Student: The target is a glyoxalase-like domain protein from Planctomycetales: MPQTNPAIQELVPLLYVEDASRSTEFYCDQLGFEMKLKWEPEGNLAWCRLERGNAALMLQLACPDEDGTAAERCKGVGFFFLCDDAQAVYEELSSRGLTLEPPQVAFYGMNQLFMKDPDGYQLCFQNQVELAVE

The starting binder is this nanobody: QVQLQESGGGLVQPGGSLRLSCAASGFISSITNEYWVRQAPEKGLEWVSTIDLKGGKAYYKDSVKGRFTVSRDNAKNTLYLQMNSLKPEDAAQYYCAALVKEDKRQIAYRGQGTQVTVSS

Co-folded model of the target and the binder:
């Protein structure tokens, strides 16, 4: 008997970046992600997996001849992180020196903190809020 | 239970000034942020300015920096938006909004809005 249908467990995006050290400084030092795995052929960071809480992403050093420009790579995608309190995330990141616009509540009931990473990838940290009626 | 009431809208010529007010009442001690948003015809809501109640620090959308000033009179629980050098693109219904945090709930309130019209 088969035990069960295979489960898809999680989605982990791979972001191609122009400068792996710059991007890891942003995600790890500024956004508080932790590097869990890395690959450094010849001593240079080429790929890594970053995590914070239940969120994960991977960074890979882009090849300029094959992977396009940064502007081209980040088109059509945005990364939304569900969190407990976008205002608290804003306060944490601002205290670490990031210049950010404060979160704004969308009409569909999400308090949203938007930012871009060093390559221009759109990021949003958001949590659900109740919309007052009447 | 927070009520927000905007006032101060009206008609001005390009280059003119207006001062909007937003009076807050009810359980206002739980407000964590206050901010201004606006909506022009056939457009979505656009963030304009925020004041952080903890530090009094003000933030602005790039297109209004240097022309708009947000402030708060804590004794009157009133948020203000001073709008100078108004442009036709600033014409919109302006809303005051607040995020309230009570225990495990976060609730967003928005007032009825006040109309700003900029015409030649």
């Amino acid at each position: 008997m088969p035990q069960t249908n295979p489960a898809i467990q999680e989605l982990v995006p791979l972001l191609y970046v122009e400068d792996a050290s710059r991007s890891t400084e942003f995600y790890c030092d500024q956004l508080g992600f932790e590097m869990k795995l890395k690959w450094e052929p010849e001593g240079n960071l080429a790929w890594c997996r970053l995590e914070r809480g239940n969120a994960a992403l991977m960074l890979q050093l882009a090849c300029p001849d094959e992977d396009g420009t940064a502007a081209e790579r980040c088109k059509g995608v945005g990364f939304f992180f569900l969190c407990d309190d976008a205002q608290a995330v804003y306060e944490e990141l601002s205290s670490r020196g990031l210049t950010l616009e404060p979160p704004q509540v969308a009409f569909y009931g999400m308090n949203q903190l938007f930012m871009k990473d060093p390559d221009g990838y759109q990021l949003c940290f958001q949590n659900q809020v109740e919309l007052a009626v009447e | 239970q927070v009520q927000l009431q905007e006032s101060g809208g009206g008609l001005v010529q390009p280059g003119g000034s207006l001062r909007l007010s937003c009076a807050a009442s009810g359980f206002i001690s739980s407000i964590t942020n206050e901010y201004w948003v606006r909506q022009a015809p056939e457009k979505g809501l656009e963030w304009v300015s925020t004041i952080d109640l903890k530090g009094g620090k003000a933030y602005y959308k790039d297109s209004v920096k240097g022309r708009f000033t947000v402030s708060r009179d804590n004794a009157k629980n009133t948020l203000y938006l001073q709008m100078n050098s108004l442009k036709p693109e600033d014409a919109a219904q302006y809303y005051c909004a607040a995020l309230v945090k009570e225990d495990k709930r976060q609730i967003a309130y928005r007032g009825q809005g006040t109309q700003v019209t900029v015409s030649s």

Where do they meet?

Tutor: Mostly at two target stretches, Glu101 to Val105 and Asn127 to Ala132, and a helix carrying Gln87, Tyr90 and Glu91. The binder's CDR3 pairs its backbone with target Glu130 and Ala132 and makes salt bridges to target Asp85 and Glu130. CDR1 and CDR2 reach the helix, while CDR2 and framework Trp47 cover target Pro102. Numbering is sequential along each chain and follows no antibody scheme. Every structure and binding outcome here is computed, not measured.

Student: Would the Y35M, I107K, A108E mutant bind less well than the starting design?

Tutor: Yes, it is predicted to bind far less well. Originally, binder Tyr35 grazes target Val105, binder Ile107 rests on target Glu130 and Ala132, and binder Ala108 hydrogen-bonds to the backbone of that pair. The mutant cannot be placed reliably. New charges may disturb the pairing, but no single mutation can be blamed.

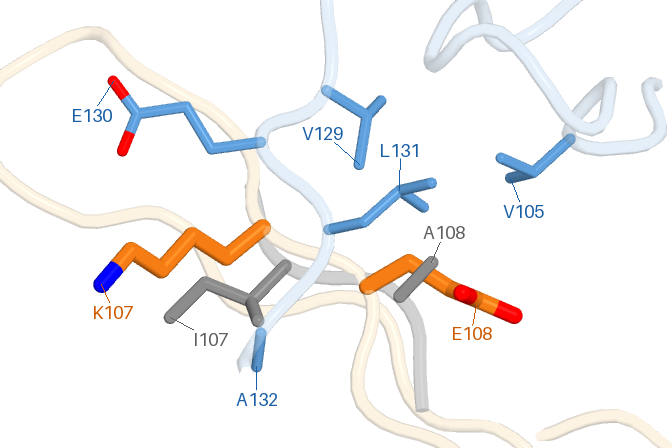
A108E and I107K near target Val105, Glu130 and Ala132, with old side chains gray, new ones orange and target residues blue. In every panel, a dashed line is a polar contact in that particular model; the text counts only contacts that most of the models share.

Student: Does K54R, Y59H, L99P retain, exceed or fall short of the starting design's binding?

Tutor: It falls far short in the prediction. Beforehand, binder Lys54 pairs with target Glu91, binder Tyr59 contacts target Tyr90 and Pro102, and binder Leu99 meets target Val129. The new contacts are too uncertain to read. Proline restricts the backbone and could distort the base of CDR3.

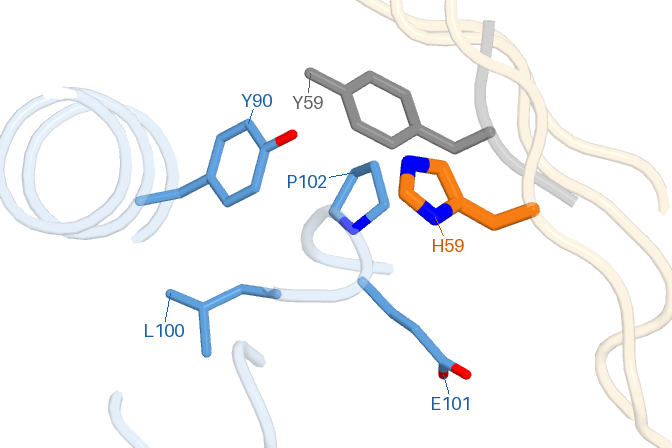
Y59H beside target Tyr90, Glu101 and Pro102.

Student: Which direction does binding move with T32V and L53M?

Tutor: Upward, as predicted for this pair, which becomes the working design. Binder Thr32 has no lasting contact, whereas Val32 lies against target Gln87. Position 53 stays clear of the target either way. Binder Tyr35 gains a hydrogen bond to the target's Val105 backbone, though bonds to target Gln87 and Tyr90 disappear. Exchanging a hydroxyl for a methyl plausibly improves packing, but its contribution is not isolated.

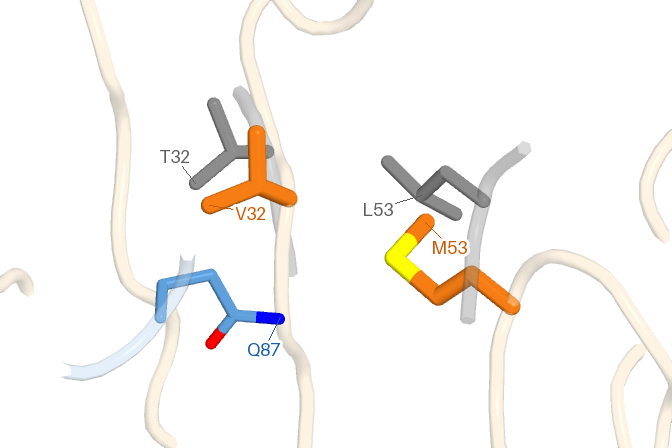
T32V and L53M with target Gln87.

Student: Would N33L, R105N, I107Y bind less well than the working design?

Tutor: Yes, predicted binding is much weaker. In the working design, binder Asn33 hydrogen-bonds to the target's Pro103 backbone, while binder Arg105 and Ile107 both engage target Glu130. No dependable pose emerges for the mutant. Leucine's side chain cannot hydrogen-bond and asparagine cannot form a salt bridge, so lost polar contacts may contribute.

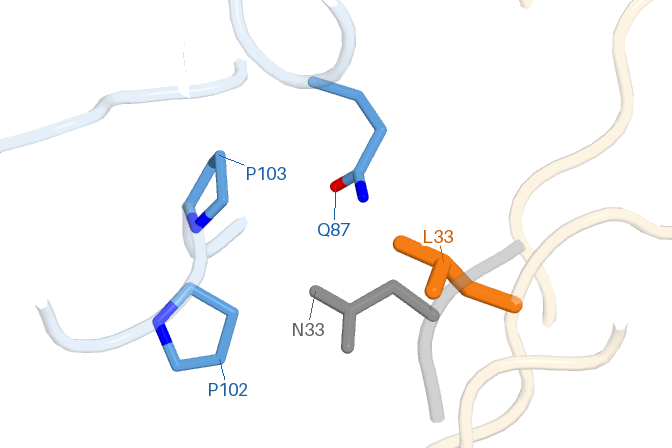
N33L near target Gln87, Pro102 and Pro103.

Student: Does D52N with K101R match, exceed or fall short of the working design?

Tutor: Its computed binding falls short. Binder position 52 only brushes the target before and after. Binder Arg101 keeps lysine's salt bridge to target Asp85, adds one to target Glu91 and leans on target Gln87, while binder Asn33 and Tyr35 switch hydrogen-bond partners. The added contacts look helpful, so they do not explain the decline.

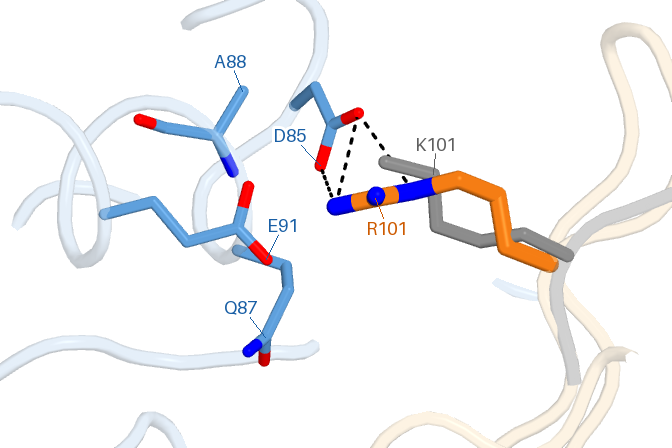
K101R with target Asp85, Gln87 and Glu91.

Student: Which way does binding go with N33Y and D52L?

Tutor: Predicted binding rises, and both mutations join the working design. Binder Tyr33 keeps the bond to the target's Pro103 backbone and adds others to its Val105 backbone and Asn111. Where binder Asp52 only skims target Tyr90, Leu52 nestles against that ring and target Pro102. Longer reach at 33 and a nonpolar partner for the two rings at 52 probably suit this surface, although their shares cannot be separated.

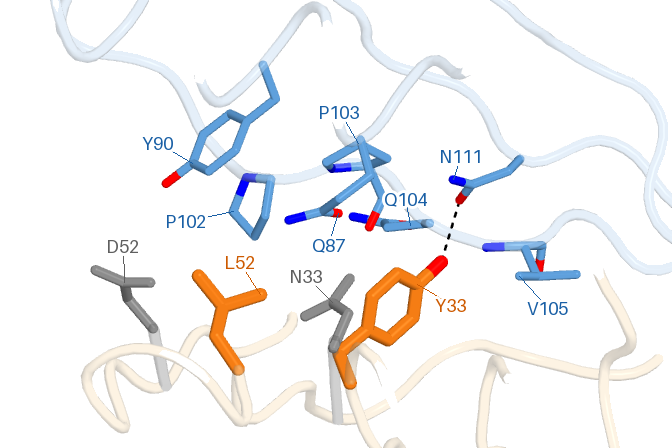
N33Y and D52L among target Tyr90, Pro102, Pro103, Val105 and Asn111.

Student: Would L52Y with D103G weaken binding?

Tutor: Yes, greatly, according to the prediction. Binder Tyr52 still meets target Pro102 but exchanges target Tyr90 for packing and a hydrogen bond with target Gln87. Binder position 103 has no stable contact in either form. The larger ring may fit poorly in leucine's place, despite its new bond.

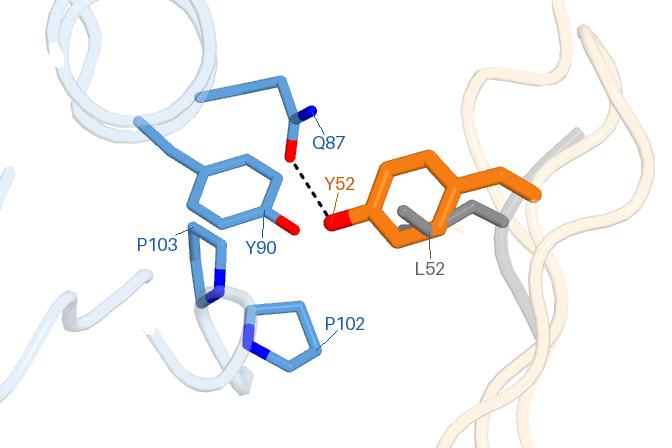
L52Y beside target Gln87, Tyr90 and Pro102.

Student: Does K54A with A108G retain the working design's binding, exceed it or fall short?

Tutor: It is predicted to fall well short. Binder Lys54 by now only grazes target Glu91, while binder Ala108 pairs with the backbone of target Glu130 and Ala132. The mutant's placement is unresolved. Glycine can make the same backbone bonds, but its flexibility might loosen that segment.

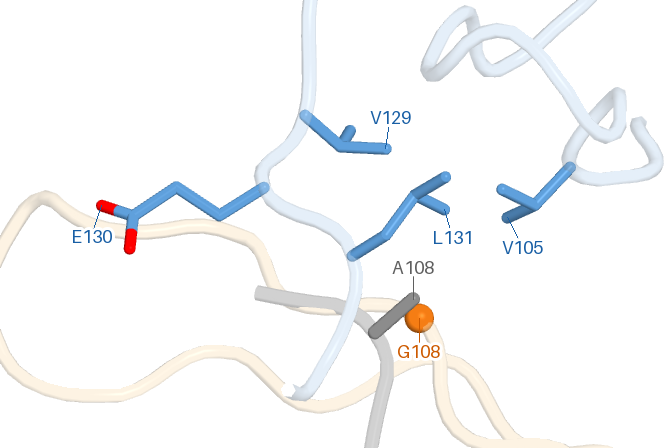
A108G near target Val105, Val129 and Glu130.

Student: Where does binding move with I28T, L52H and E102I?

Tutor: Downward, in the model. Binder His52 keeps leucine's contact with target Pro102 but loses target Tyr90. Binder positions 28 and 102 make no persistent contact before or after. A polar ring at 52 is a plausible cause, though it is not tested alone.

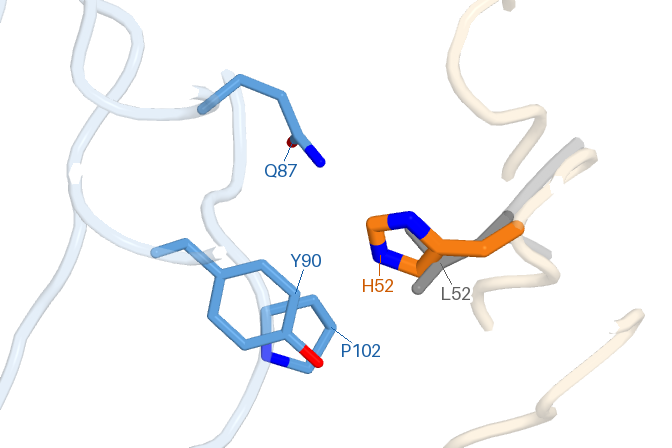
L52H with target Gln87, Tyr90 and Pro102.

Student: Would S30G, L52I, G55N bind less well?

Tutor: No, it is expected to bind about as well, and the working design stays unchanged. Binder Ile52 loses leucine's close packing and only brushes target Gln87 and Pro102, while binder positions 30 and 55 remain off the interface. Binder Thr50 regains target Pro102, perhaps compensating, and binder Asp62 approaches the similarly charged target Glu101. Another aliphatic residue seems tolerable at 52, even without touching target Tyr90.

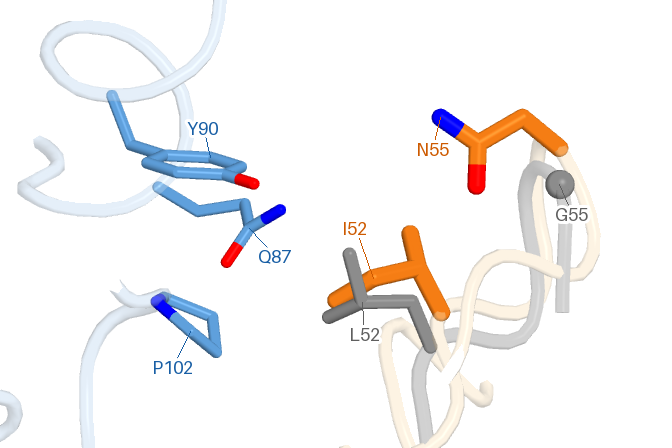
L52I and G55N with target Gln87, Tyr90 and Pro102.

Student: Does Q106K with I107A equal, beat or trail the working design?

Tutor: It trails by a wide predicted margin. Binder Gln106 hydrogen-bonds to target Asp85, Asn127 and the Glu130 backbone, and binder Ile107 covers target Glu130 and Ala132. The mutant has no trustworthy pose. Lysine lacks glutamine's ability to both donate and accept hydrogen bonds, and alanine offers less packing surface, so either could matter.

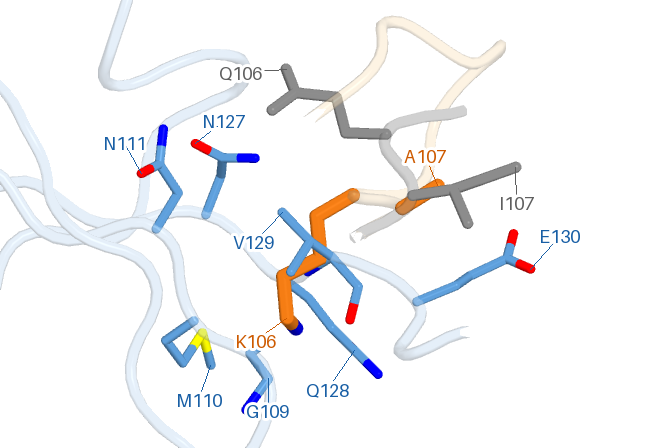
Q106K and I107A, laid onto the earlier design's pose, near target Asn127, Val129 and Glu130.

Student: Which direction does binding take with R105K and Q106R?

Tutor: Steeply downward, as computed. Binder Lys105 preserves the salt bridge to target Glu130. Binder Arg106 forms one with target Asp85 but loses the bond to target Asn127, and binder Lys101 loses its own bridge to that aspartate. Arginine appears to displace an existing partner while giving up a useful contact.

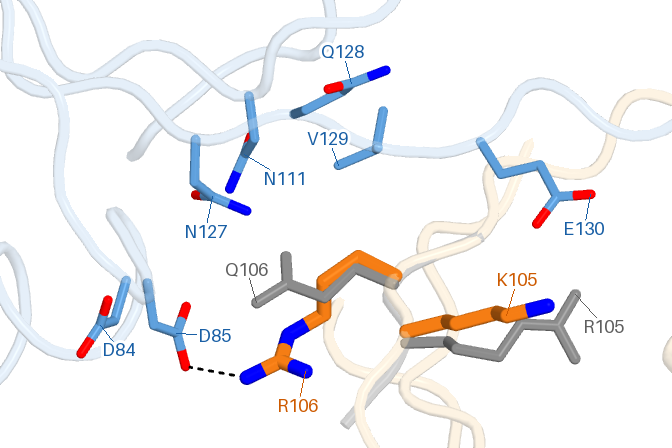
Q106R and R105K near target Asp85, Asn127 and Glu130.

Student: Would I28T, G55N, D103G bind less well than the working design?

Tutor: No, it is predicted to bind better, and all three mutations are carried forward. None of these binder positions holds a steady contact before or after, so contacts do not explain the gain. Each mutation has already appeared in a mutant that was set aside, which shows how little a combined outcome says about any one member.

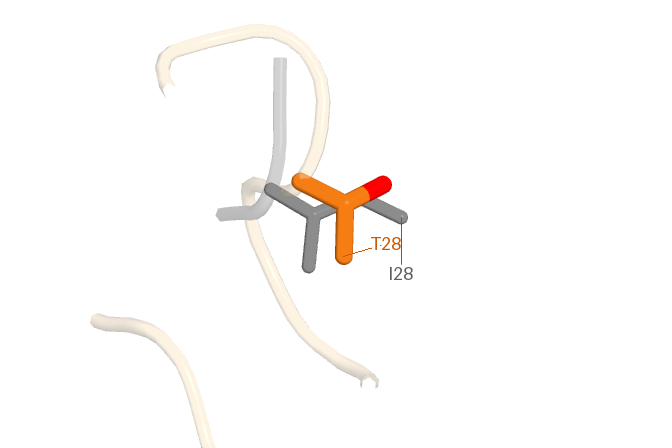
I28T, with no target residue close enough to be drawn.

Student: Does Y35A, R105W, Y109R retain, exceed or fall short of that binding?

Tutor: Its modelled binding falls far short. In the working design, binder Tyr35 lies on target Val105, binder Arg105 pairs with target Glu130, and binder Tyr109 meets target Ala132. The mutant cannot be positioned with confidence. Changing two packing residues and removing a complementary charge may be too much at once.

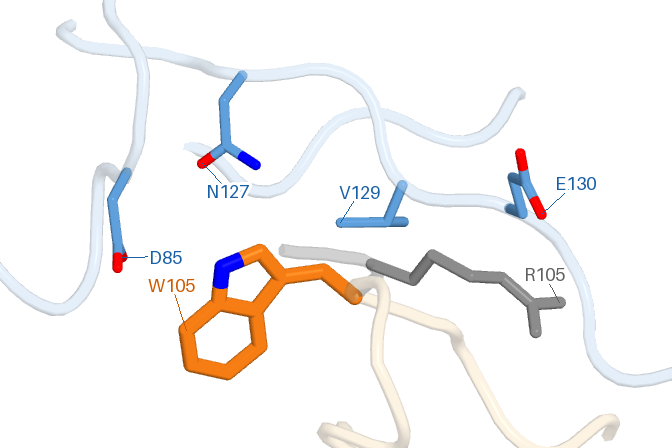
R105W near target Asp85, Val129 and Glu130.

Student: Which way does binding shift with L52S and M53L?

Tutor: Sharply down, by the prediction. Binder Ser52 loses leucine's contacts with target Tyr90 and Pro102 and finds no replacement, probably because it is small and polar. Binder position 53 remains out of contact, though its return to leucine could also contribute.

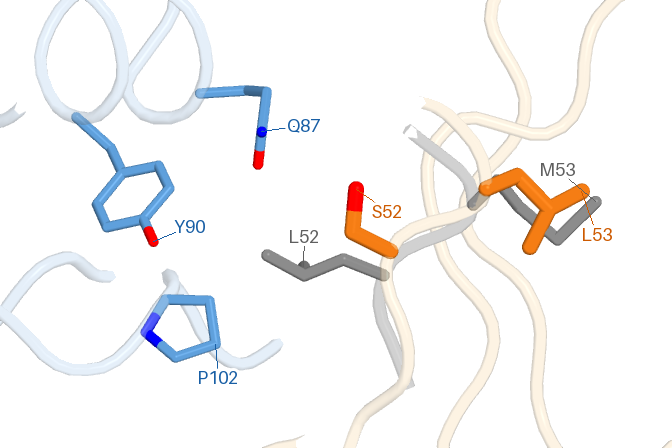
L52S and M53L with target Gln87, Tyr90 and Pro102.

Student: Would Y33T with R105T bind less well?

Tutor: Yes, expected binding is far weaker. Binder Thr33 merely grazes target Gln87, giving up tyrosine's bonds to target Pro103, Val105 and Asn111. Binder Thr105 touches target Glu130 without a salt bridge, and binder Leu52 slips off target Tyr90. Threonine seems too short at 33 and lacks the charge at 105.

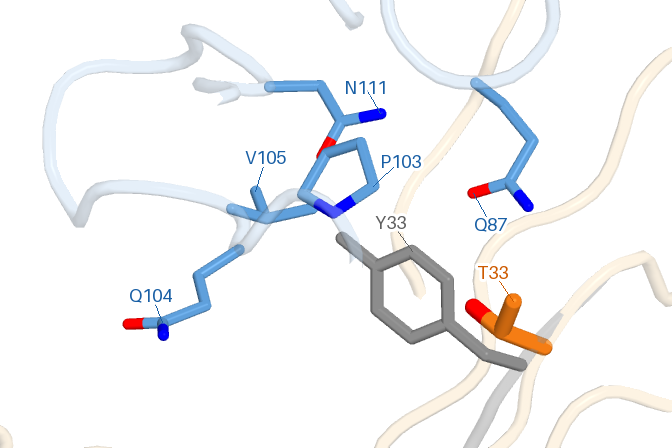
Y33T near target Gln87, Pro103, Val105 and Asn111.

Student: Which design is best overall?

Tutor: The one carrying I28T, T32V, N33Y, D52L, L53M, G55N and D103G. It is predicted to bind far better than the start, with moderate confidence in the interface. Its sequence is: QVQLQESGGGLVQPGGSLRLSCAASGFTSSIVYEYWVRQAPEKGLEWVSTILMKNGKAYYKDSVKGRFTVSRDNAKNTLYLQMNSLKPEDAAQYYCAALVKEGKRQIAYRGQGTQVTVSS

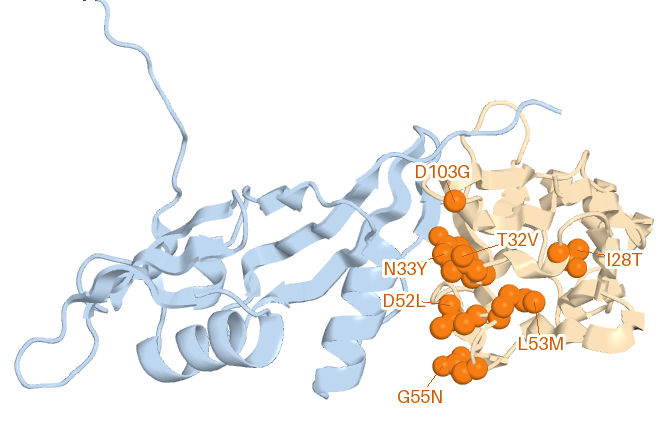
The final complex, with the target pale blue, the binder pale orange and side chains that differ from the start as orange spheres.

Student: What does this target want from a binder?

Tutor: The predictions favor a CDR3 that pairs with the backbone of target Glu130 and Ala132 through binder Gln106 and Ala108, with that glutamine also bonding to target Asp85 and Asn127. Positive side chains at binder 101 and 105 complement target Asp85 and Glu130. Binder Tyr35, Leu99, Ile107 and Tyr109 supply packing around target Val105, Val129 and Ala132.

Elsewhere, they favor binder Val32 against target Gln87, a tyrosine at binder 33 to reach the target backbone, and a medium-sized aliphatic residue at binder 52 beside target Tyr90 and Pro102. They disfavor small polar or aromatic residues at binder 52, neutral ones at 105, positive ones at 106, and the replacements tried at 107 and 108. Because every mutant combines mutations, each of these preferences remains an inference.